# Shaping a minibinder for methenyltetrahydrofolate cyclohydrolase

A phenylalanine sits at the end of a helix in Clostridium methenyltetrahydrofolate cyclohydrolase, offering its aromatic ring to a binder. Here we follow an 86-residue minibinder modelled against the surface around it.

Target sequence: MLSDKSINSFLENIASKPLTPAAGSIAALSAASAAALTEMAANLTLKKPKYQDISDKMKEIAEECSSYREIFLNDIDNDTKAFKKVIDSYLMKADTEIEKEIKQEELQKNFKTAIEIPLSMANNIVELINIIRFVDKHGCETSASDVKQAYILAESAVRSSIFLIKSNLVFVHDQDFQTNISKKIDELEAELEM

Starting binder: MEEFNTEEEEELLEEVDWTPEAREEAEELTERMNKKGVRLKEVDKFEYEGKPVAVLSFENEEGDDDEDILFYAVFVVEDDEEEEEQ

Computed backbone of the complex, before any changes:
């Protein structure tokens, strides 16, 4: 699995392979990195007596960030698996009219999954951004710079996810799905402007 | 009213050897994208898991193009046959 590789090996795969893994896996790594930096900031704040009054909240935040870090690590692999299924659908044998119909149904199903995975990740990142904002305001000074970097990484991961969703959406025939996803994209963009 | 594929797009499609079914599918996709203002910009041939595939790259050219988003479609194509050496 990509998430089990060394950083060097993961990046070599990105750089050398023509279709996958690609930008979606990098966005997931960025989200996981943002969670890790925020987790570190919460843990550092917990160690300082000056912040004892918010220690219960910072413990909760550290646990939430740990959970998001694991979710986003899994998203590295889920993105690659989803894209591979789209490619495999294109490669299905379709000599008969029935086989052609099955292939198109599979393509449509797998394109929708390839959109829903980064959409779910982006929604999780928006929740993490709210946590990052709280830690930016209330966390210790030792980690202040790391928390600002976490925000930059998280925002970039949402924007990258939106780009990926838009790139796949054009291939989906289902107009109700397109309308629904476009509305959710608008909601994500609005959350970033806050 | 609706536009057919541009001459430029037709030339791009000629860069690989299509099966008849894949060619029809690629042309239909390109026409559907044209109706949305999305243009075929490049056709590349790669090997994916031992199969020759064509990758069609599309670009949104509407407006002032802060929405230049690349889209990809993948199709199985024929190998360029080489003479068998005996």
């Amino acid at each position: 699995m990509l998430s089990d590789k060394s950083i060097n090996s993961f990046l070599e795969n990105i750089a050398s392979k023509p279709l996958t893994p690609a930008a979606g896996s990098i966005a997931a790594l960025s989200a996981a990195s943002a969670a890790a930096l925020t987790e570190m900031a919460a843990n550092l704040t917990l160690k300082k007596p000056k912040y004892q009054d918010i220690s219960d909240k910072m413990k909760e935040i550290a646990e939430e960030c740990s959970s998001y870090r694991e979710i986003f690590l899994n998203d590295i692999d889920n993105d690659t698996k989803a894209f591979k299924k789209v490619i495999d659908s294109y490669l299905m044998k379709a000599d008969t009219e029935i086989e052609k119909e099955i292939k198109q149904e599979e393509l449509q199903k797998n394109f929708k999954t390839a959109i829903e995975i980064p959409l779910s990740m982006a929604n999780n990142i928006v929740e993490l951004i709210n946590i990052i904002r709280f830690v930016d305001k209330h966390g210790c000074e030792t980690s202040a710079s790391d928390v600002k970097q976490a925000y930059i990484l998280a925002e970039s991961a949402v924007r990258s996810s939106i780009f990926l969703i838009k790139s796949n959406l054009v291939f989906v025939h289902d107009q109700d799905f397109q309308t629904n996803i476009s509305k959710k994209i608008d909601e994500l963009e609005a959350e970033l402007e806050m | 009213m609706e536009e057919f594929n541009t001459e430029e797009e037709e030339e791009l499609l000629e860069e690989v050897d299509w099966t008849p079914e894949a060619r029809e599918e690629a042309e239909e996709l390109t026409e559907r994208m044209n109706k949305k203002g999305v243009r075929l910009k490049e056709v590349d041939k790669f090997e994916y898991e031992g199969k020759p595939v064509a990758v069609l790259s599309f670009e949104n050219e509407e407006g002032d193009d802060d929405e230049d988003i690349l889209f990809y479609a993948v199709f199985v194509v024929e190998d360029d046959e080489e003479e068998e050496e005996q």

The phenylalanine is the target's F171, and the binder approaches it with its second helix and third strand. The binder's first strand reaches toward target residues P18, L19, I87 and L91.

All structures and outcomes here are computed, and none has been checked by experiment. Each mutant is built from the best design so far and compared with it, and its changes carry forward only if it improves on that design.

## 1. L70Q/F71S

L70Q/F71S comes out far ahead in the prediction and becomes the best design so far. On the binder's third strand, position 70 keeps its backbone hydrogen bond to target S167. F71 lies against target S167, V170 and F171, whereas serine keeps the F171 contact and hydrogen-bonds to the S167 backbone. A small polar group may suit this spot better than a ring, though either change could be responsible.

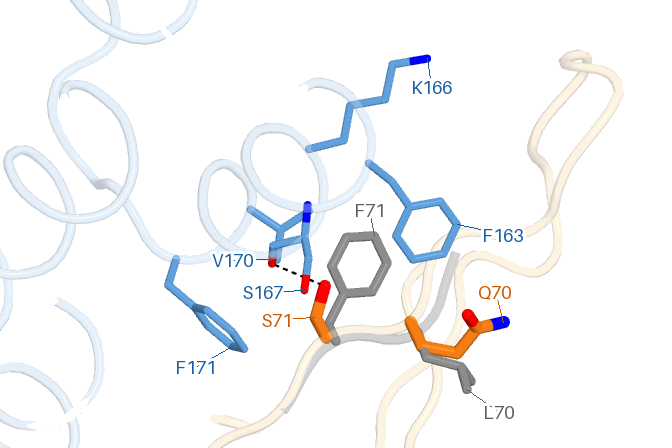
F71S and L70Q beside target F163, K166, S167, V170 and F171, with old side chains gray, new ones orange and target residues blue. Only one of the repeated predictions is pictured each time, with dashes for its possible hydrogen bonds; some don't hold up in repeat predictions, and the text doesn't count them.

## 2. Y48Q/E49Q/A73L

Y48Q/E49Q/A73L is a far poorer predicted binder. Beforehand, binder Y48 rests on target L19, I87 and L91, binder E49 forms a salt bridge with target K84, and binder A73 meets target Y90. The mutant cannot be placed reliably. Losing a broad ring, removing a charge and enlarging a small side chain could each contribute.

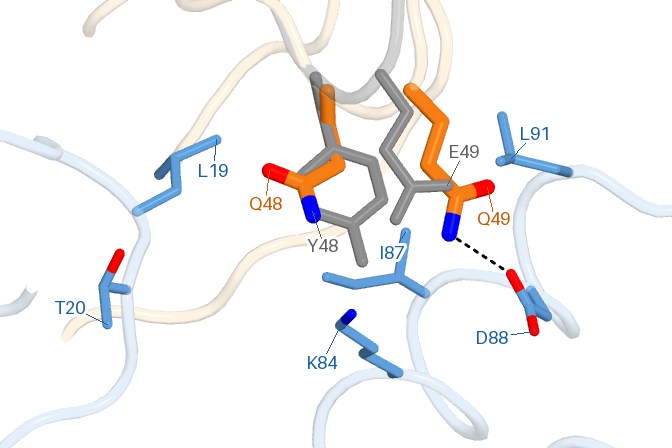
Y48Q and E49Q near target L19, K84, I87, D88 and L91.

## 3. K36E/A73K

The calculation strongly disfavors K36E/A73K. The binder's K36, on the second helix, donates a hydrogen bond to the backbone of target V170, which a charged glutamate cannot do. Lysine at 73 puts a long, charged chain where a methyl group meets target Y90. Both are plausible costs, but the mutant has no dependable modelled position to confirm them.

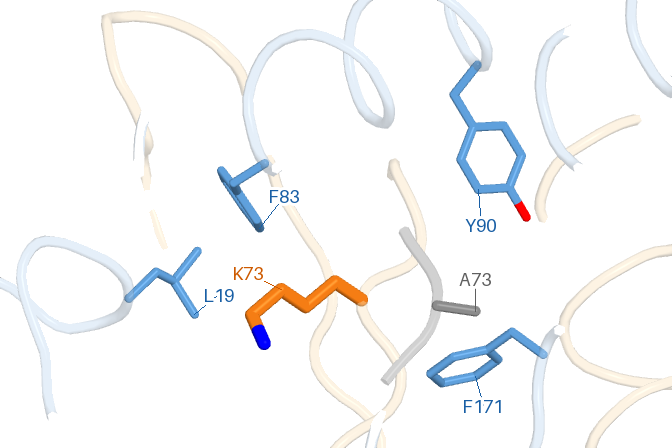
A73K with target L19, F83, Y90 and F171.

## 4. L29Y/V55L

L29Y/V55L falls far behind in the prediction. The binder's helical L29 nestles against target F171, while tyrosine only grazes it and the target's Y90, Q104 and L107. On the second strand, leucine at 55 makes fuller contact with target L19, but binder E49 loses its salt bridge to target K84. The larger side chains may shift how the binder sits.

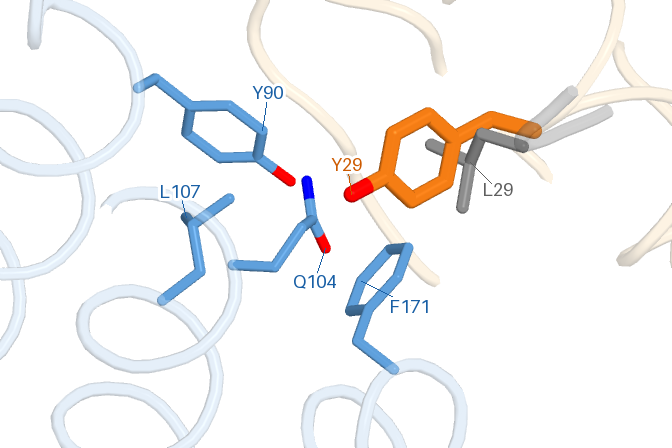
L29Y among target Y90, Q104, L107 and F171.

## 5. M33S/D68E/F75E

M33S/D68E/F75E is disfavored by the calculation. From the second helix, binder M33 covers target V170 and F171, whereas serine scarcely reaches F171. Binder positions 68 and 75 make only glancing contacts before and after. Lost hydrophobic cover at 33 seems the likeliest cost, even though binder Q70 gains contact with target F163.

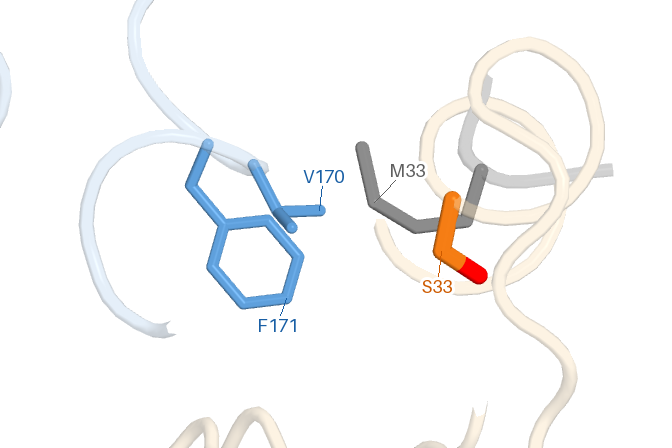
M33S opposite target V170 and F171.

## 6. M33L/V76P

M33L/V76P is a better predicted binder, and both changes carry forward. Leucine still covers target V170 and F171, and proline still meets target L91. The third strand's contacts rearrange: binder A73 gains target F171, and binder F75 takes over from V74 against target Y90. Both new residues are less flexible than those they replace, which may help settle the interface.

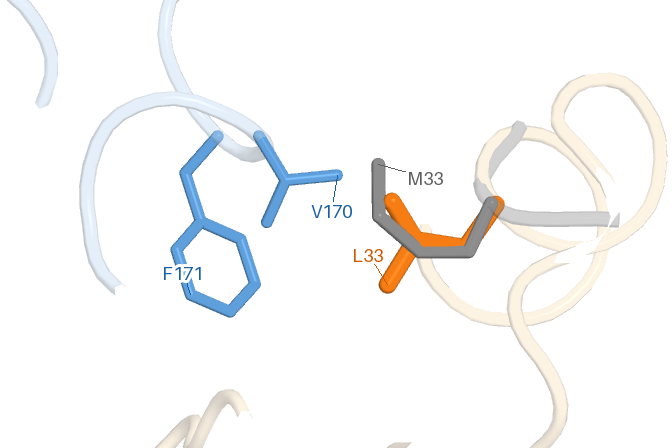
M33L next to target V170 and F171.

## 7. E21Q/R32F

E21Q/R32F comes out level in the prediction and is not kept. Both changes lie on the second helix. Glutamine removes a negative charge near target D95, contacts target A94 and hydrogen-bonds to its backbone. Phenylalanine gives up arginine's hydrogen bond to target H173 but lies against both H173 and F171. These exchanges may cancel, or each may matter little.

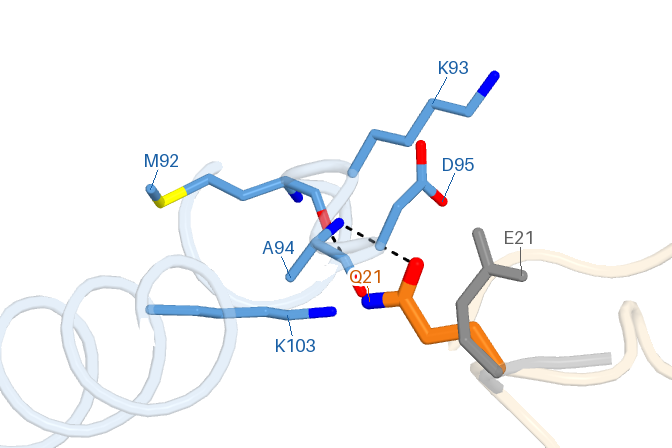
E21Q near target K93, A94, D95 and K103.

## 8. E49K/D68Y

The prediction puts E49K/D68Y behind. In one binder loop, reversing the charge at 49 moves its salt bridge from target K84 to D88. In another, tyrosine settles on target F163, which aspartate only brushes. Binder Y48 gains a hydrogen bond to target D88, but binder I69 loses target F163 and S167. The new ring may displace a more useful neighbor.

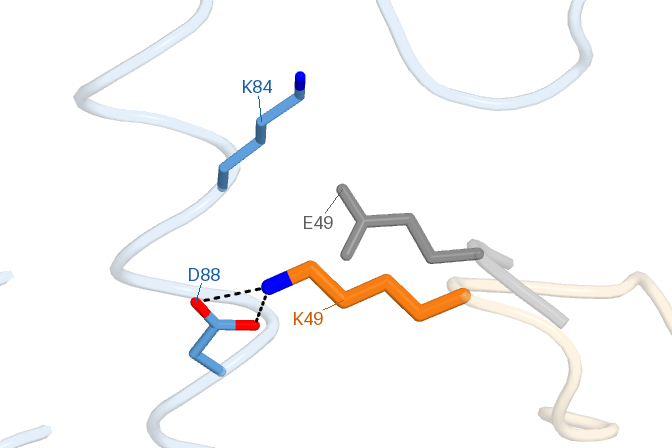
E49K with target K84 and D88.

## 9. E47T/E67R/I69V

E47T/E67R/I69V makes a poorer predicted binder. The binder's loop residue E67 pairs with target K166, while arginine, positive like that lysine, finds no lasting contact. Trimming binder I69 to valine keeps target K166 but loses F163 and S167. Binder position 47 skims target P18 either way, so the loop changes look more responsible.

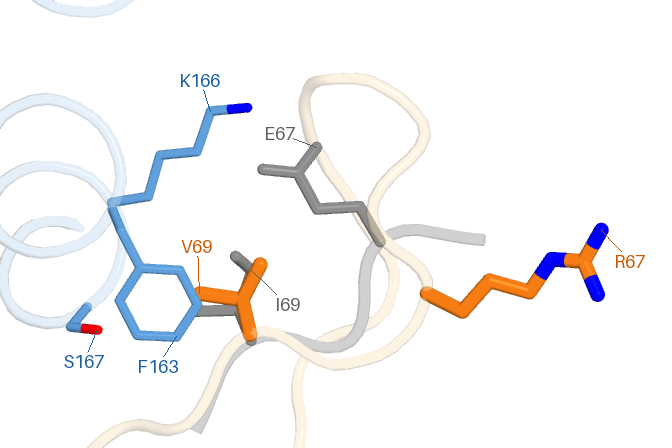
I69V and E67R alongside target F163, K166 and S167.

## 10. Q70Y/A73S

The calculation disfavors Q70Y/A73S. Tyrosine retains the backbone hydrogen bond to target S167 and adds contact with target F163. Meanwhile, binder I69 leaves those residues for target V170, and binder Y72 gains target F83. Serine at 73 keeps target Y90 but loses F171. The added contacts apparently do not make up for those surrendered.

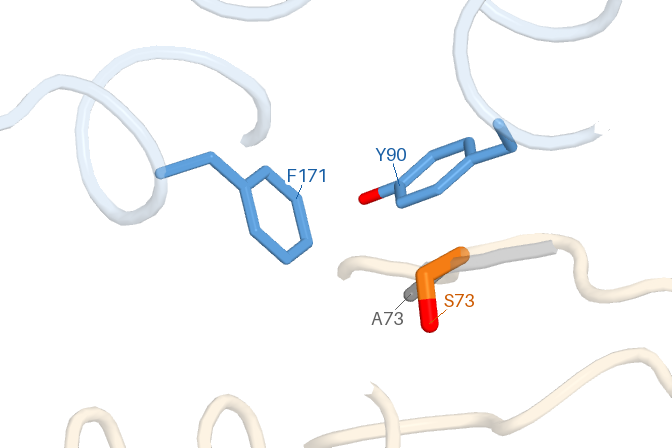
A73S beside target Y90 and F171.

## 11. L29E/F46I/S71M

L29E/F46I/S71M comes out behind in the prediction. Glutamate at 29 largely lets go of target F171. Methionine at 71 spreads over target S167, V170 and F171, like the original phenylalanine, and lacks serine's hydrogen bond. These losses may outweigh isoleucine's added contact with target L19. The hydrogen bond to the target's V170 backbone also passes from binder K36 to R32.

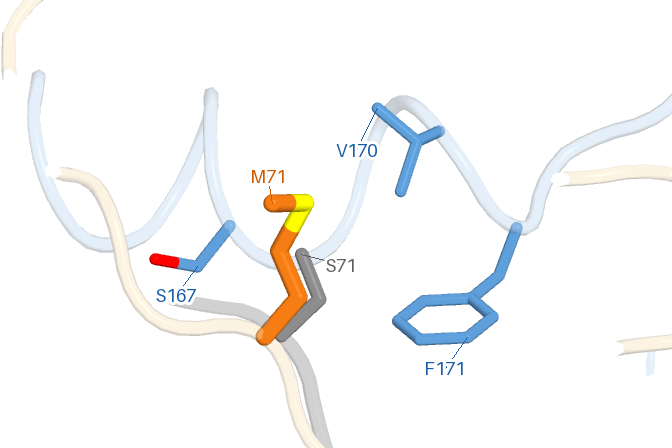
S71M with target S167, V170 and F171.

## 12. L33I/I69M

L33I/I69M is a poorer predicted binder. Isoleucine at 33 still meets target V170 and F171, while methionine at 69 holds target K166 and S167 but loses F163. Both changes preserve hydrophobic character, so shape probably matters, whether in the loop's fit or in placing a beta-branched residue on the helix.

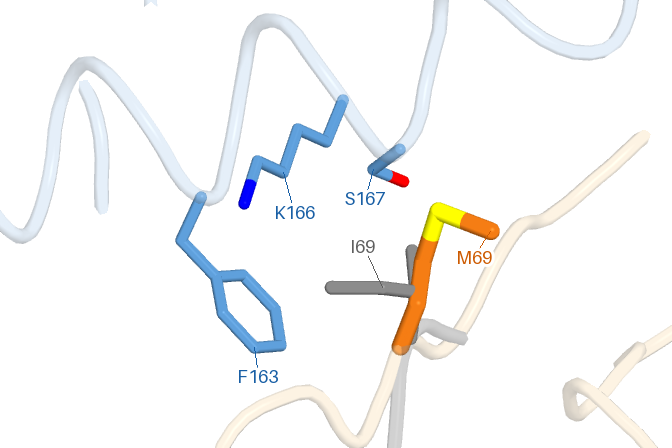
I69M near target F163, K166 and S167.

## 13. R32F/Y72P

R32F/Y72P is disfavored by the calculation. Binder F32 again trades a hydrogen bond to target H173 for added contact with target F171. Binder Y72 has little target contact, but proline removes a backbone NH and may distort the third strand. Consistent with that, binder I69 loses target K166 and S167, and binder Q70 loses its backbone hydrogen bond to S167, leaning instead on target V170 and F171.

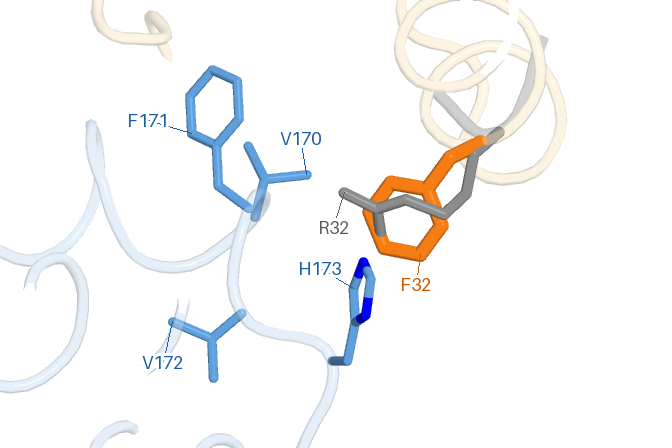
R32F beside target V170, F171, V172 and H173.

## 14. R32F/F46E/D64S

R32F/F46E/D64S is favored by the calculation and becomes the best design so far. Binder F32 spans target F171 and H173, where arginine engages only H173. On the first strand, E46 preserves the contact with target P18, and binder Y48 gains a hydrogen bond to target D88. Binder loop position 64 has no regular target contact either way. Since R32F also appears in a level mutant and a poorer one, it cannot take the credit alone.

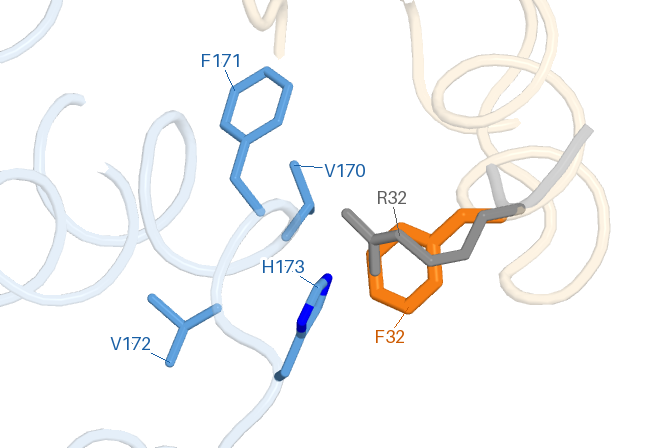
R32F with the target stretch from V170 to H173.

## 15. E2K/N34D/D65S

E2K/N34D/D65S leaves the prediction about unchanged and is not kept. None of these binder positions, in loops or on the second helix, consistently touches the target before or after. Binder F32 loses its contact with target F171, which suggests that this particular contact is dispensable.

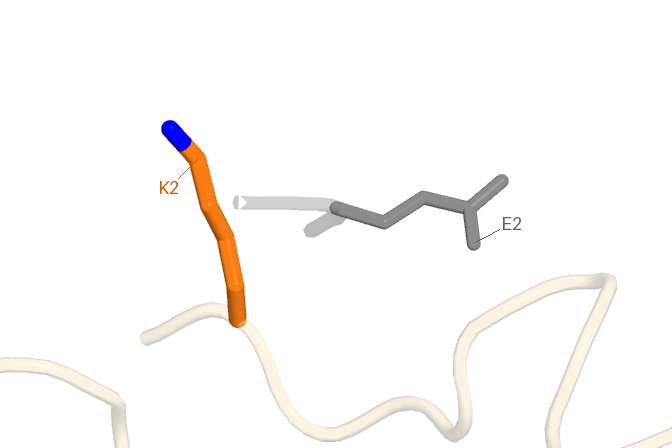
E2K, with the old binder overlaid on the new pose and no target residue near enough to draw.

## 16. E25P/V53L

E25P/V53L comes out behind in the prediction. Proline removes binder E25's salt bridge to target K103 and may strain the second helix. On the second strand, leucine meets target L91 as valine does. Binder V74 gains target Y90, but binder Y48 loses target L91 and its hydrogen bond to D88, perhaps crowded by the leucine.

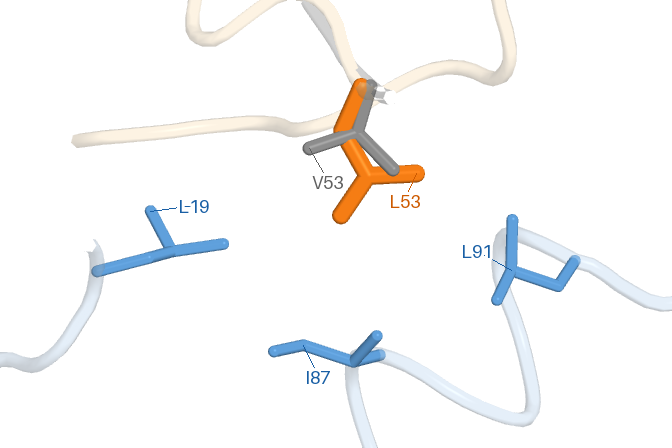
V53L near target L19, I87 and L91.

## What this target wants

The overall best is mutant 14, a far better predicted binder than the start. In all, it carries R32F/M33L/F46E/D64S/L70Q/F71S/V76P.

Final binder: MEEFNTEEEEELLEEVDWTPEAREEAEELTEFLNKKGVRLKEVDKEEYEGKPVAVLSFENEEGSDDEDIQSYAVFPVEDDEEEEEQ

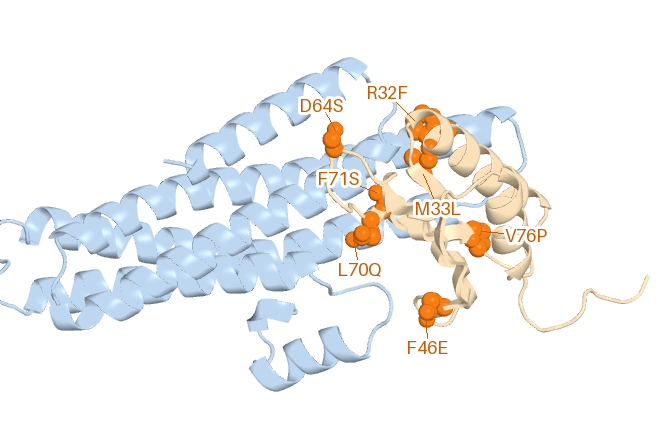
The whole final complex, with the target pale blue, the binder pale orange and side chains that differ from the start as orange spheres.

Every mutant combines changes, so preferences at single positions remain inferences. Around target V170 and F171, the predictions favor leucines at binder positions 29 and 33, a hydrogen-bond donor such as lysine at 36, and small residues on the third strand: serine at 71 and alanine at 73. Position 32 accommodates arginine or phenylalanine.

Along the same target helix, they favor isoleucine at binder position 69, spanning target F163, K166 and S167, with the backbone at binder position 70 bonded to S167. Across the site, they favor binder Y48, its ring against target L19, I87 and L91 and its hydroxyl available to D88. Glutamate at binder position 25 complements target K103.

The predictions argue against bulk at binder positions 71 and 73, tyrosine or glutamate at 29, serine at 33, and proline at 25 or 72, although proline is accommodated at 76. They also disfavor adding rings at 68 or 70 when binder I69 loses its place on target F163.